The binder covers a mixed surface on a polymerase nucleotidyl transferase domain-containing protein from Candidatus Uhrbacteria. Acidic side chains and hydrophobic groups lie on strands and loops, next to a stretch of loop and helix that carries both nonpolar and positively charged residues.

The target sequence: MTINEIRNRTKPVFAVNNVTFAGVFGSVARGEGTPSSDIDLLVALRGRRSLLDLIRLQRELEEVLQHRVDLIPIDSLHPRVKPQAMAELCDIYGQRPAL

The starting binder, a nanobody of 126 residues: QVQLQESGGGLVMTGGSLRLSCAVSGRTFSIKVMAWFRQAPGKEREFVSGMSWRMRLTYSADSVKDRFTISRDKTKNTVYLQMNSLKPEDTAVYYCAAAKIRLFIFPLTPEDIDYWGQGTQVTVSS

A model of the two together, with the target as the first chain:
Amino acid sequence: MTINEIRNRTKPVFAVNNVTFAGVFGSVARGEGTPSSDIDLLVALRGRRSLLDLIRLQRELEEVLQHRVDLIPIDSLHPRVKPQAMAELCDIYGQRPAL
Amino acid sequence: QVQLQESGGGLVMTGGSLRLSCAVSGRTFSIKVMAWFRQAPGKEREFVSGMSWRMRLTYSADSVKDRFTISRDKTKNTVYLQMNSLKPEDTAVYYCAAAKIRLFIFPLTPEDIDYWGQGTQVTVSS
């Protein structure tokens, strides 16, 4: 699955789930993905959200992508890890938040 | 399910270097994080360094961050800990660890770990 396919399929899901930014990590972002590769996503969300909200978002993304999704909220990353994450990321939705 | 086998421990002089290896086998598709922990005599297991399995994000404890580097070999399912500038206080049994945690949270605690290796002894002499 290409980055453009991921971008196109996920856009409606991000729009209705208060996502302000999303990017892709891992083998897919590095151009090393296979047809069966899991999709690793980093997201920023507006407002408060529960763990249940994140699980629902992940399931919706898995449905539209037809792949396993590993969904990582940006604010769950340790401050020393966040710059590394942003350097590895391929943007697919919205605008990068300030570090 | 997942087997972790450490190697590379031993005796080394203060200021020396060692590289630990952890061979990872079995059903690894659920693994999200690999880490090294250590346990000195009379102490609790403590987090040393960790990395995301697929995303190449790394984090090391402050006490070792300038001296130890975690890495992996893409082709061999092997995780390494490069230990430089070793000190006597680094003497411990070092454990390879794997976790299924969906969220990337560092540092890890032993309660976060799903799979442990058997451990390898590192002894740093004066």
């Amino acid at each position: 699955m290409t980055i453009n396919e991921i971008r196109n399929r996920t856009k409606p899901v991000f729009a209705v789930n208060n996502v302000t930014f999303a990017g892709v990590f891992g083998s897919v972002a590095r151009g090393e993905g296979t047809p069966s590769s899991d999709i690793d996503l980093l997201v920023a969300l507006r407002g408060r959200r529960s763990l249940l909200d994140l699980i629902r978002l992940q399931r919706e993304l898995e449905e539209v992508l037809q792949h396993r999704v590993d969904l990582i909220p940006i604010d769950s990353l340790h401050p020393r890890v966040k710059p590394q994450a942003m350097a590895e990321l391929c943007d697919i939705y919205g605008q990068r938040p300030a570090l | 399910q997942v087997q972790l086998q450490e190697s590379g421990g031993g005796l080394v002089m203060t200021g020396g270097s060692l590289r630990l290896s952890c061979a990872v086998s079995g059903r690894t598709f659920s693994i999200k994080v690999m880490a090294w922990f250590r346990q000195a005599p009379g102490k609790e297991r403590e987090f040393v360094s960790g990395m995301s399995w697929r995303m190449r994000l790394t984090y090391s404890a402050d006490s070792v961050k300038d001296r130890f580097t975690i890495s992996r070999d893409k082709t061999k399912n092997t995780v390494y800990l490069q230990m430089n500038s070793l000190k006597p206080e680094d003497t411990a049994v070092y454990y390879c660890a794997a976790a299924k945690i969906r969220l990337f949270i560092f540092p890890l605690t032993p309660e976060d770990i799903d799979y442990w290796g058997q451990g390898t002894q590192v002894t740093v002499s004066s």

Numbering runs sequentially along each chain, without an antibody scheme. None of these binders has been made or tested; all structures and binding effects are predictions. Each design adds substitutions to the baseline, the best binder so far, and is compared with it.

The first design substitutes L to R at position 57, in CDR2, and ranks far lower. The binder's L57 rests against target V81, Q84 and A85, whereas the arginine variant has no reliable pose. A long, charged side chain probably fits poorly on this largely nonpolar helical patch.

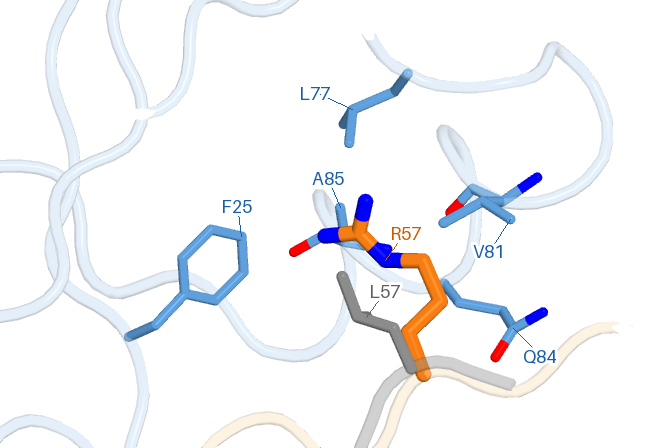
L to R at position 57, overlaid on the earlier pose near V81, Q84 and A85, with the old side chain gray, the new one orange and target residues blue. The close-ups each come from a single predicted structure, whose polar contacts are dashed; the text goes by what most predictions agree on, which may be fewer bonds.

M to I at position 55, also in CDR2, scores level with the baseline. Methionine touches target F25, D40 and I72; the shorter, branched isoleucine keeps F25 and D40. Binder K32 also stops packing against target D70. These losses appear affordable, but the starting design stays the baseline.

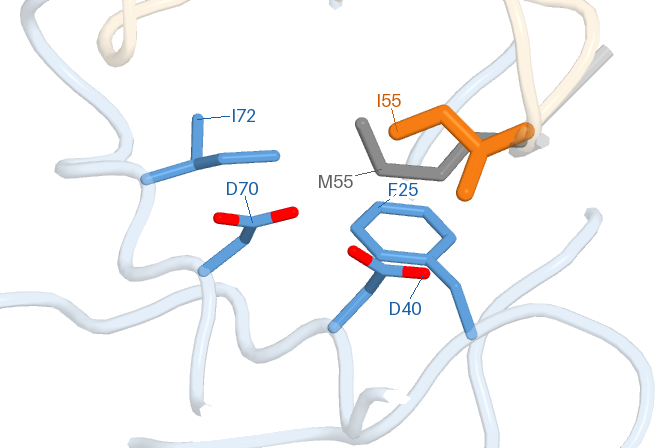
M to I at position 55, beside target F25, D40 and I72.

The next design combines M to I at position 55, R to K at 102 and F to L at 104, and ranks about the same. In CDR3, binder R102 hydrogen-bonds to target Q58, which lysine only grazes. Leucine at 104 stays on hydrophobic surface, contacting target I72 instead of L77. Neither the hydrogen bond nor the aromatic ring seems essential.

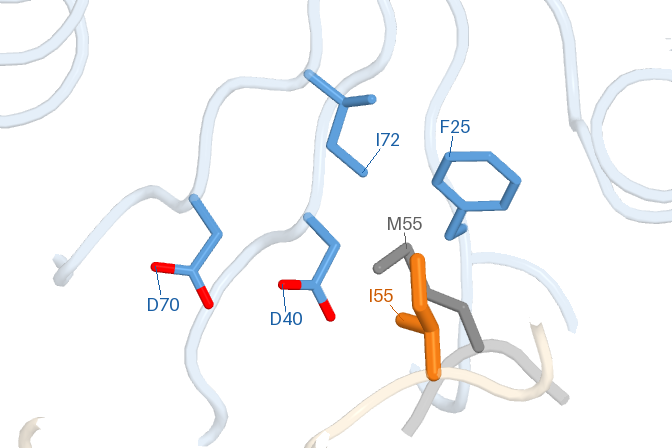
M to I at position 55 in the combined design, with target F25, D40 and I72.

F to D at position 29, M to Y at 55 and L to Q at 57 together score far below the baseline. Binder F29, in CDR1, only brushes target R68, but the other two sit within the interface. No dependable pose emerges. Added bulk at 55 or polarity at 57 could be responsible, as could disturbance of CDR1.

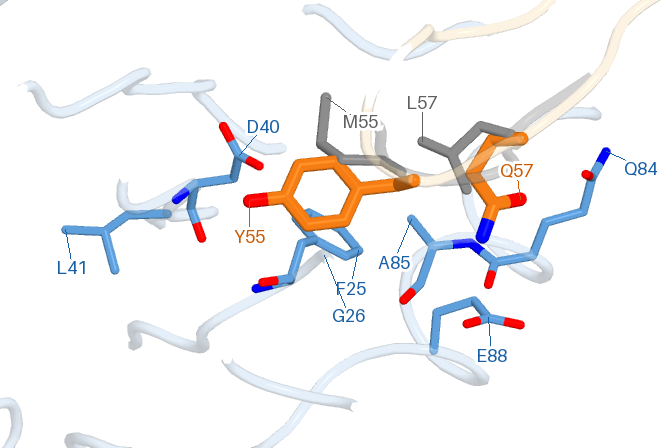
M to Y at position 55 and L to Q at 57, overlaid on the earlier pose near target F25, D40, Q84 and A85.

With L to G at position 103, F to Y at 104 and F to P at 106, the design is greatly inferior by the score. Binder L103 and F104 originally lie against target P73 and L77, and the variant cannot be placed with confidence. Removing a side chain, adding a hydroxyl and constraining the backbone may jointly reshape CDR3.

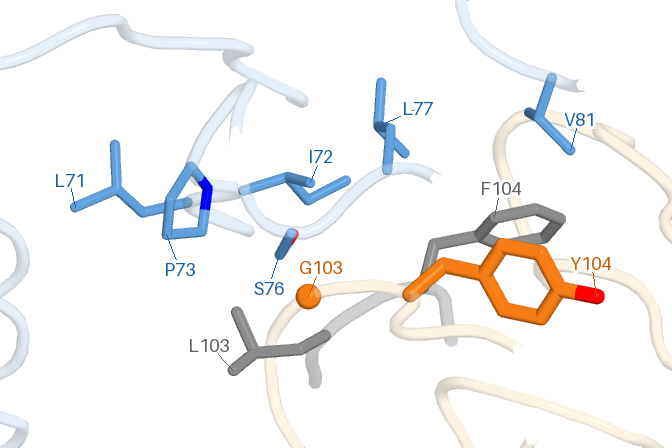
L to G at position 103 and F to Y at 104, near target P73 and L77.

K to N at position 32, Y to D at 59 and F to A at 104 are expected to hurt greatly as a set. They remove the charge that pairs with target D70, the ring lying against target H78, R80 and V81, and the ring on target L77. The pose becomes uncertain, and no single loss can be blamed.

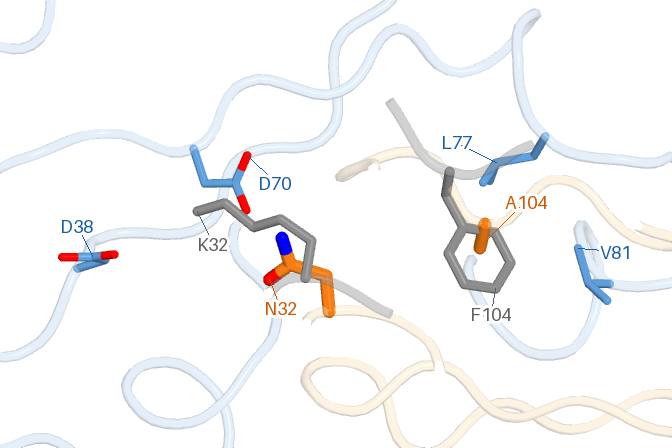
K to N at position 32 and F to A at 104, near target D70 and L77.

F to G at position 106 leaves the ranking essentially unchanged. The phenylalanine only skims target H78 and V81, and glycine still brushes H78. This large ring evidently adds little to predicted binding. The baseline remains the starting design.

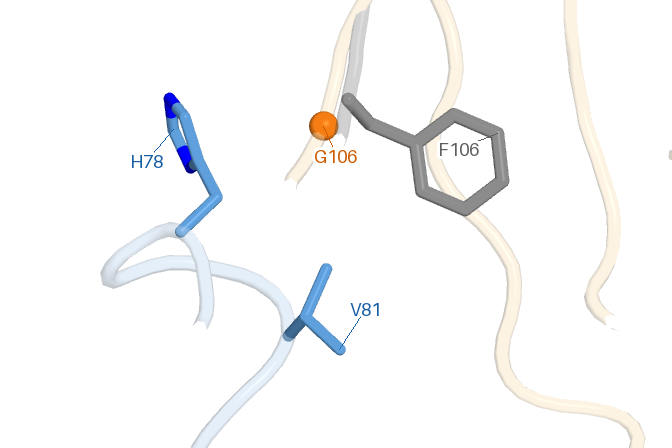
F to G at position 106, beside target H78 and V81.

A design with L to K at position 57, Y to L at 59 and L to Y at 103 ranks much lower. It alters the binder's contacts with target V81, R80 and P73 at once, and yields no trustworthy pose. Charge at 57 is again a suspect, though leucine at 59 also cannot reproduce tyrosine's hydrogen bond to target R80.

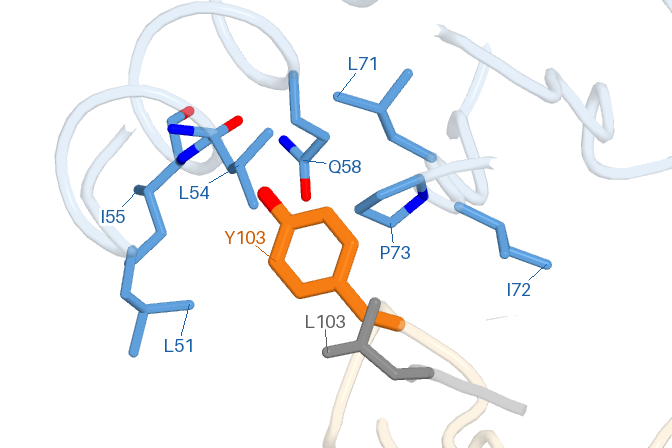
L to Y at position 103, near target L71, I72 and P73.

M to I at position 55, F to G at 106 and P to E at 110 together score above the baseline. Binder I55 keeps target F25 and D40, while position 110 has no lasting target contact before or after. Elsewhere, binder I105 gains packing against target L77 and a backbone hydrogen bond to target H78, suggesting that CDR3 settles differently. The first two substitutions are neutral alone, but the third is never tried alone, so the credit belongs to the combination. All three enter the new baseline.

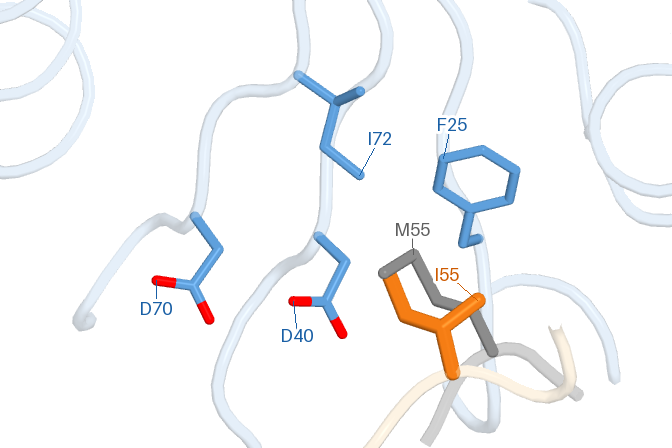
M to I at position 55, with target F25, D40, D70 and I72.

Y to K at position 59, in CDR2, is far inferior by the score. Tyrosine lies against target H78, R80 and V81 and hydrogen-bonds to R80; with lysine, the pose is unreliable. The likely costs are losing the broad ring and placing a positive charge beside the target's arginine.

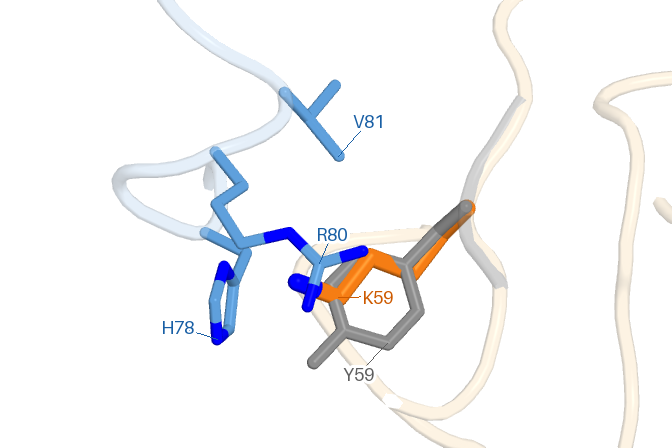
Y to K at position 59, overlaid on the earlier pose near target H78, R80 and V81.

I to Y at position 55, L to I at 57 and T to P at 58 produce a design that ranks far lower. Binder T58 makes a backbone hydrogen bond to target Q84, and proline restricts the backbone and lacks an amide hydrogen. Tyrosine may crowd target F25, and isoleucine changes the shape presented to the helix. Without a credible pose, these explanations cannot be separated.

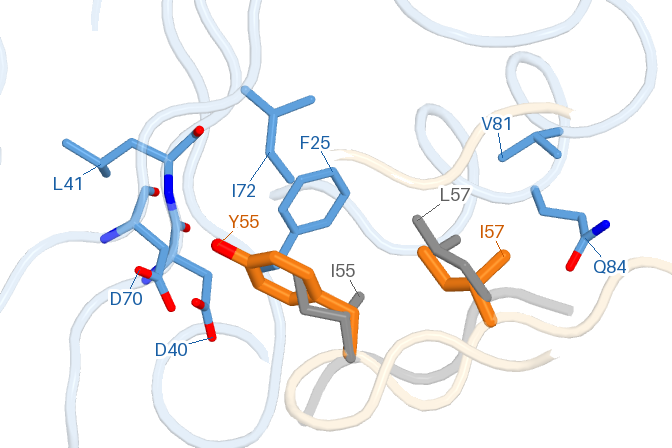
I to Y at position 55 and L to I at 57, overlaid on the earlier pose near target F25, D40, V81 and Q84.

R to Y at position 54, in CDR2, is expected to hurt severely. The arginine forms salt bridges with target D38, D40 and D70, and the tyrosine variant finds no convincing pose. A neutral ring presumably cannot replace a charged group that donates hydrogen bonds across this acidic cluster.

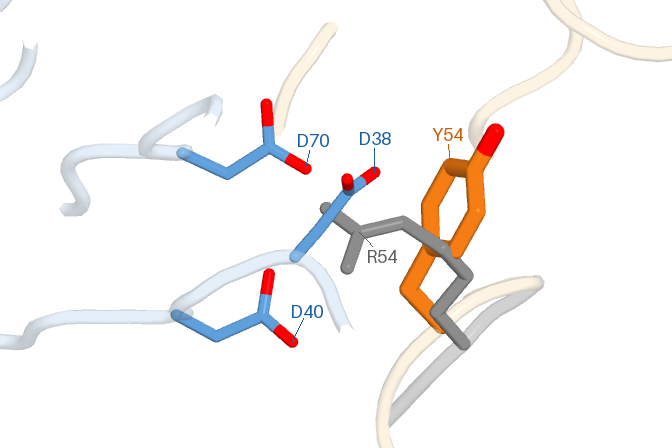
R to Y at position 54, overlaid on the earlier pose near target D38, D40 and D70.

I to T at position 105, in CDR3, scores far above the baseline and is carried forward. Both residues contact target S76 and L77 and make the backbone hydrogen bond to target H78. Binder F104 now packs against target V81, and binder R56 eases away from the like-charged target R30. Threonine keeps the branched shape while being smaller and more polar, which may suit this spot, but the contacts do not fully explain so large a gain.

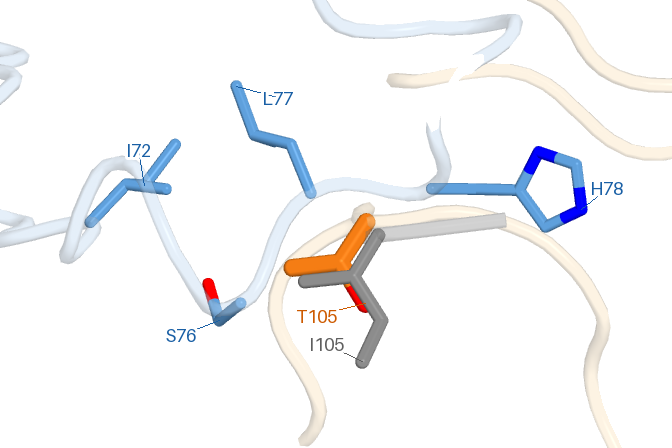
I to T at position 105, beside target S76, L77 and H78.

K to R at position 32, R to G at 54 and G to P at 106 rank far lower together, and the pose is unresolved. Position 32 stays positive, but glycine at 54 removes the arginine that serves target D38, D40 and D70. That is a plausible cause, although proline could also distort CDR3.

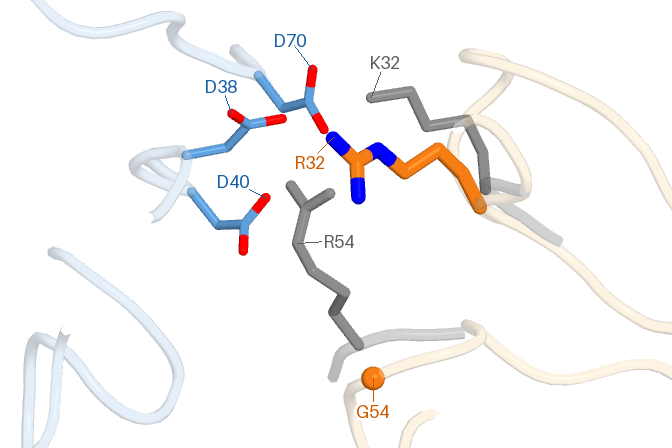
K to R at position 32 and R to G at 54, overlaid on the earlier pose near target D38, D40 and D70.

A to G at position 99 is superior by the score and joins the baseline. Neither residue, near the base of CDR3, touches the target consistently, so contacts do not explain the result. Glycine may give the loop freedom to settle.

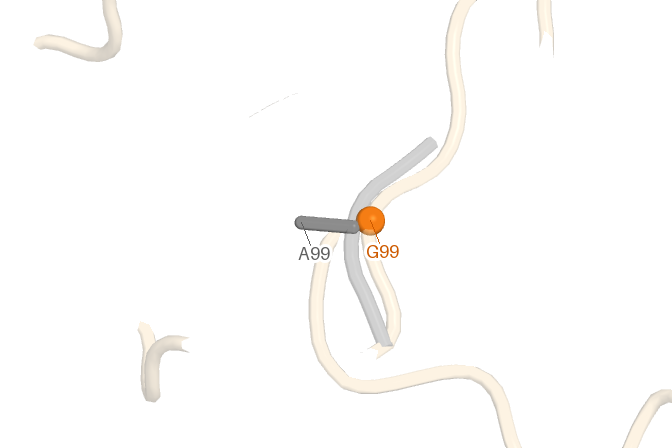
A to G at position 99, with no target residue close enough to draw.

R to K at position 54, L to I at 103 and G to F at 106 score far below the baseline. Lysine keeps the charge but not the salt bridges to target D38, D40 and D70. Isoleucine loses leucine's contact with D70, and phenylalanine merely grazes target H78 and V81. Binder F104 and T105 also lose target V81 and L77, respectively. Arginine's geometry may matter as well as its charge, though this design does not isolate it.

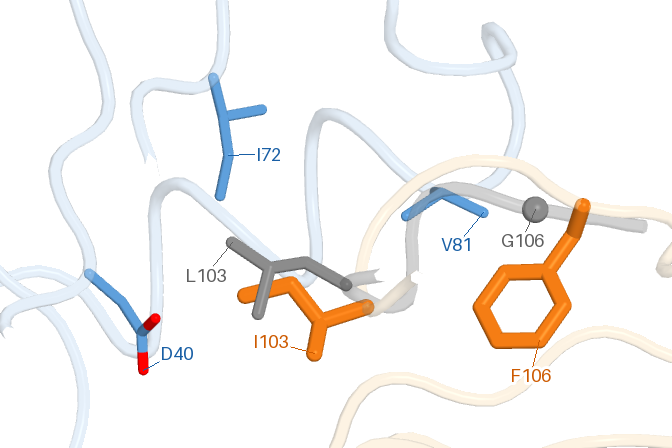
L to I at position 103 and G to F at 106, with the old binder overlaid on the new pose near target D40, I72 and V81.

The best design is therefore the baseline carrying I55, G99, T105, G106 and E110. It ranks far above the start and has a confidently predicted interface.

Its sequence: QVQLQESGGGLVMTGGSLRLSCAVSGRTFSIKVMAWFRQAPGKEREFVSGMSWRIRLTYSADSVKDRFTISRDKTKNTVYLQMNSLKPEDTAVYYCAAGKIRLFTGPLTEEDIDYWGQGTQVTVSS

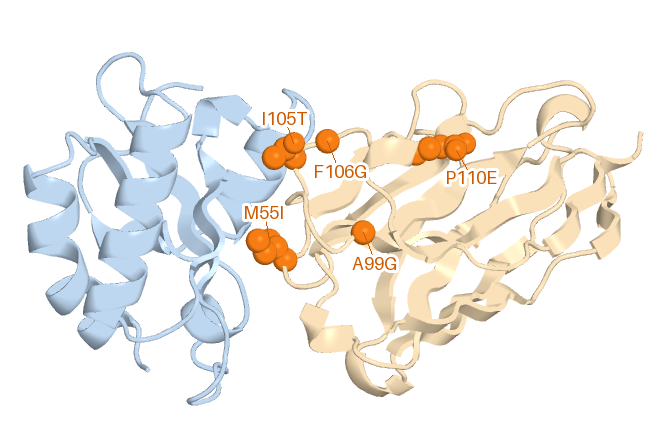
The final complex, with the target pale blue, the binder pale orange and side chains that differ from the start as orange spheres.

For this target, the predictions favor a binder anchored through CDR2. That means arginine at 54 for the target's acidic D38, D40 and D70, leucine at 57 for its V81, Q84 and A85 patch, and tyrosine at 59 for its H78, R80 and V81. Methionine or isoleucine suits position 55, over target F25. Binder K32 and D62 supply further salt bridges, to target D70 and R80.

In CDR3, the predictions favor threonine at 105, with its backbone bonded to target H78, and glycine at 99. Position 104 accommodates phenylalanine or leucine, and 106 needs no ring. They disfavor replacing binder R54 or putting positive charge at 57 or 59. Tyrosine at 55 and proline at 58 or 106 also warrant caution, though they appear only alongside other substitutions.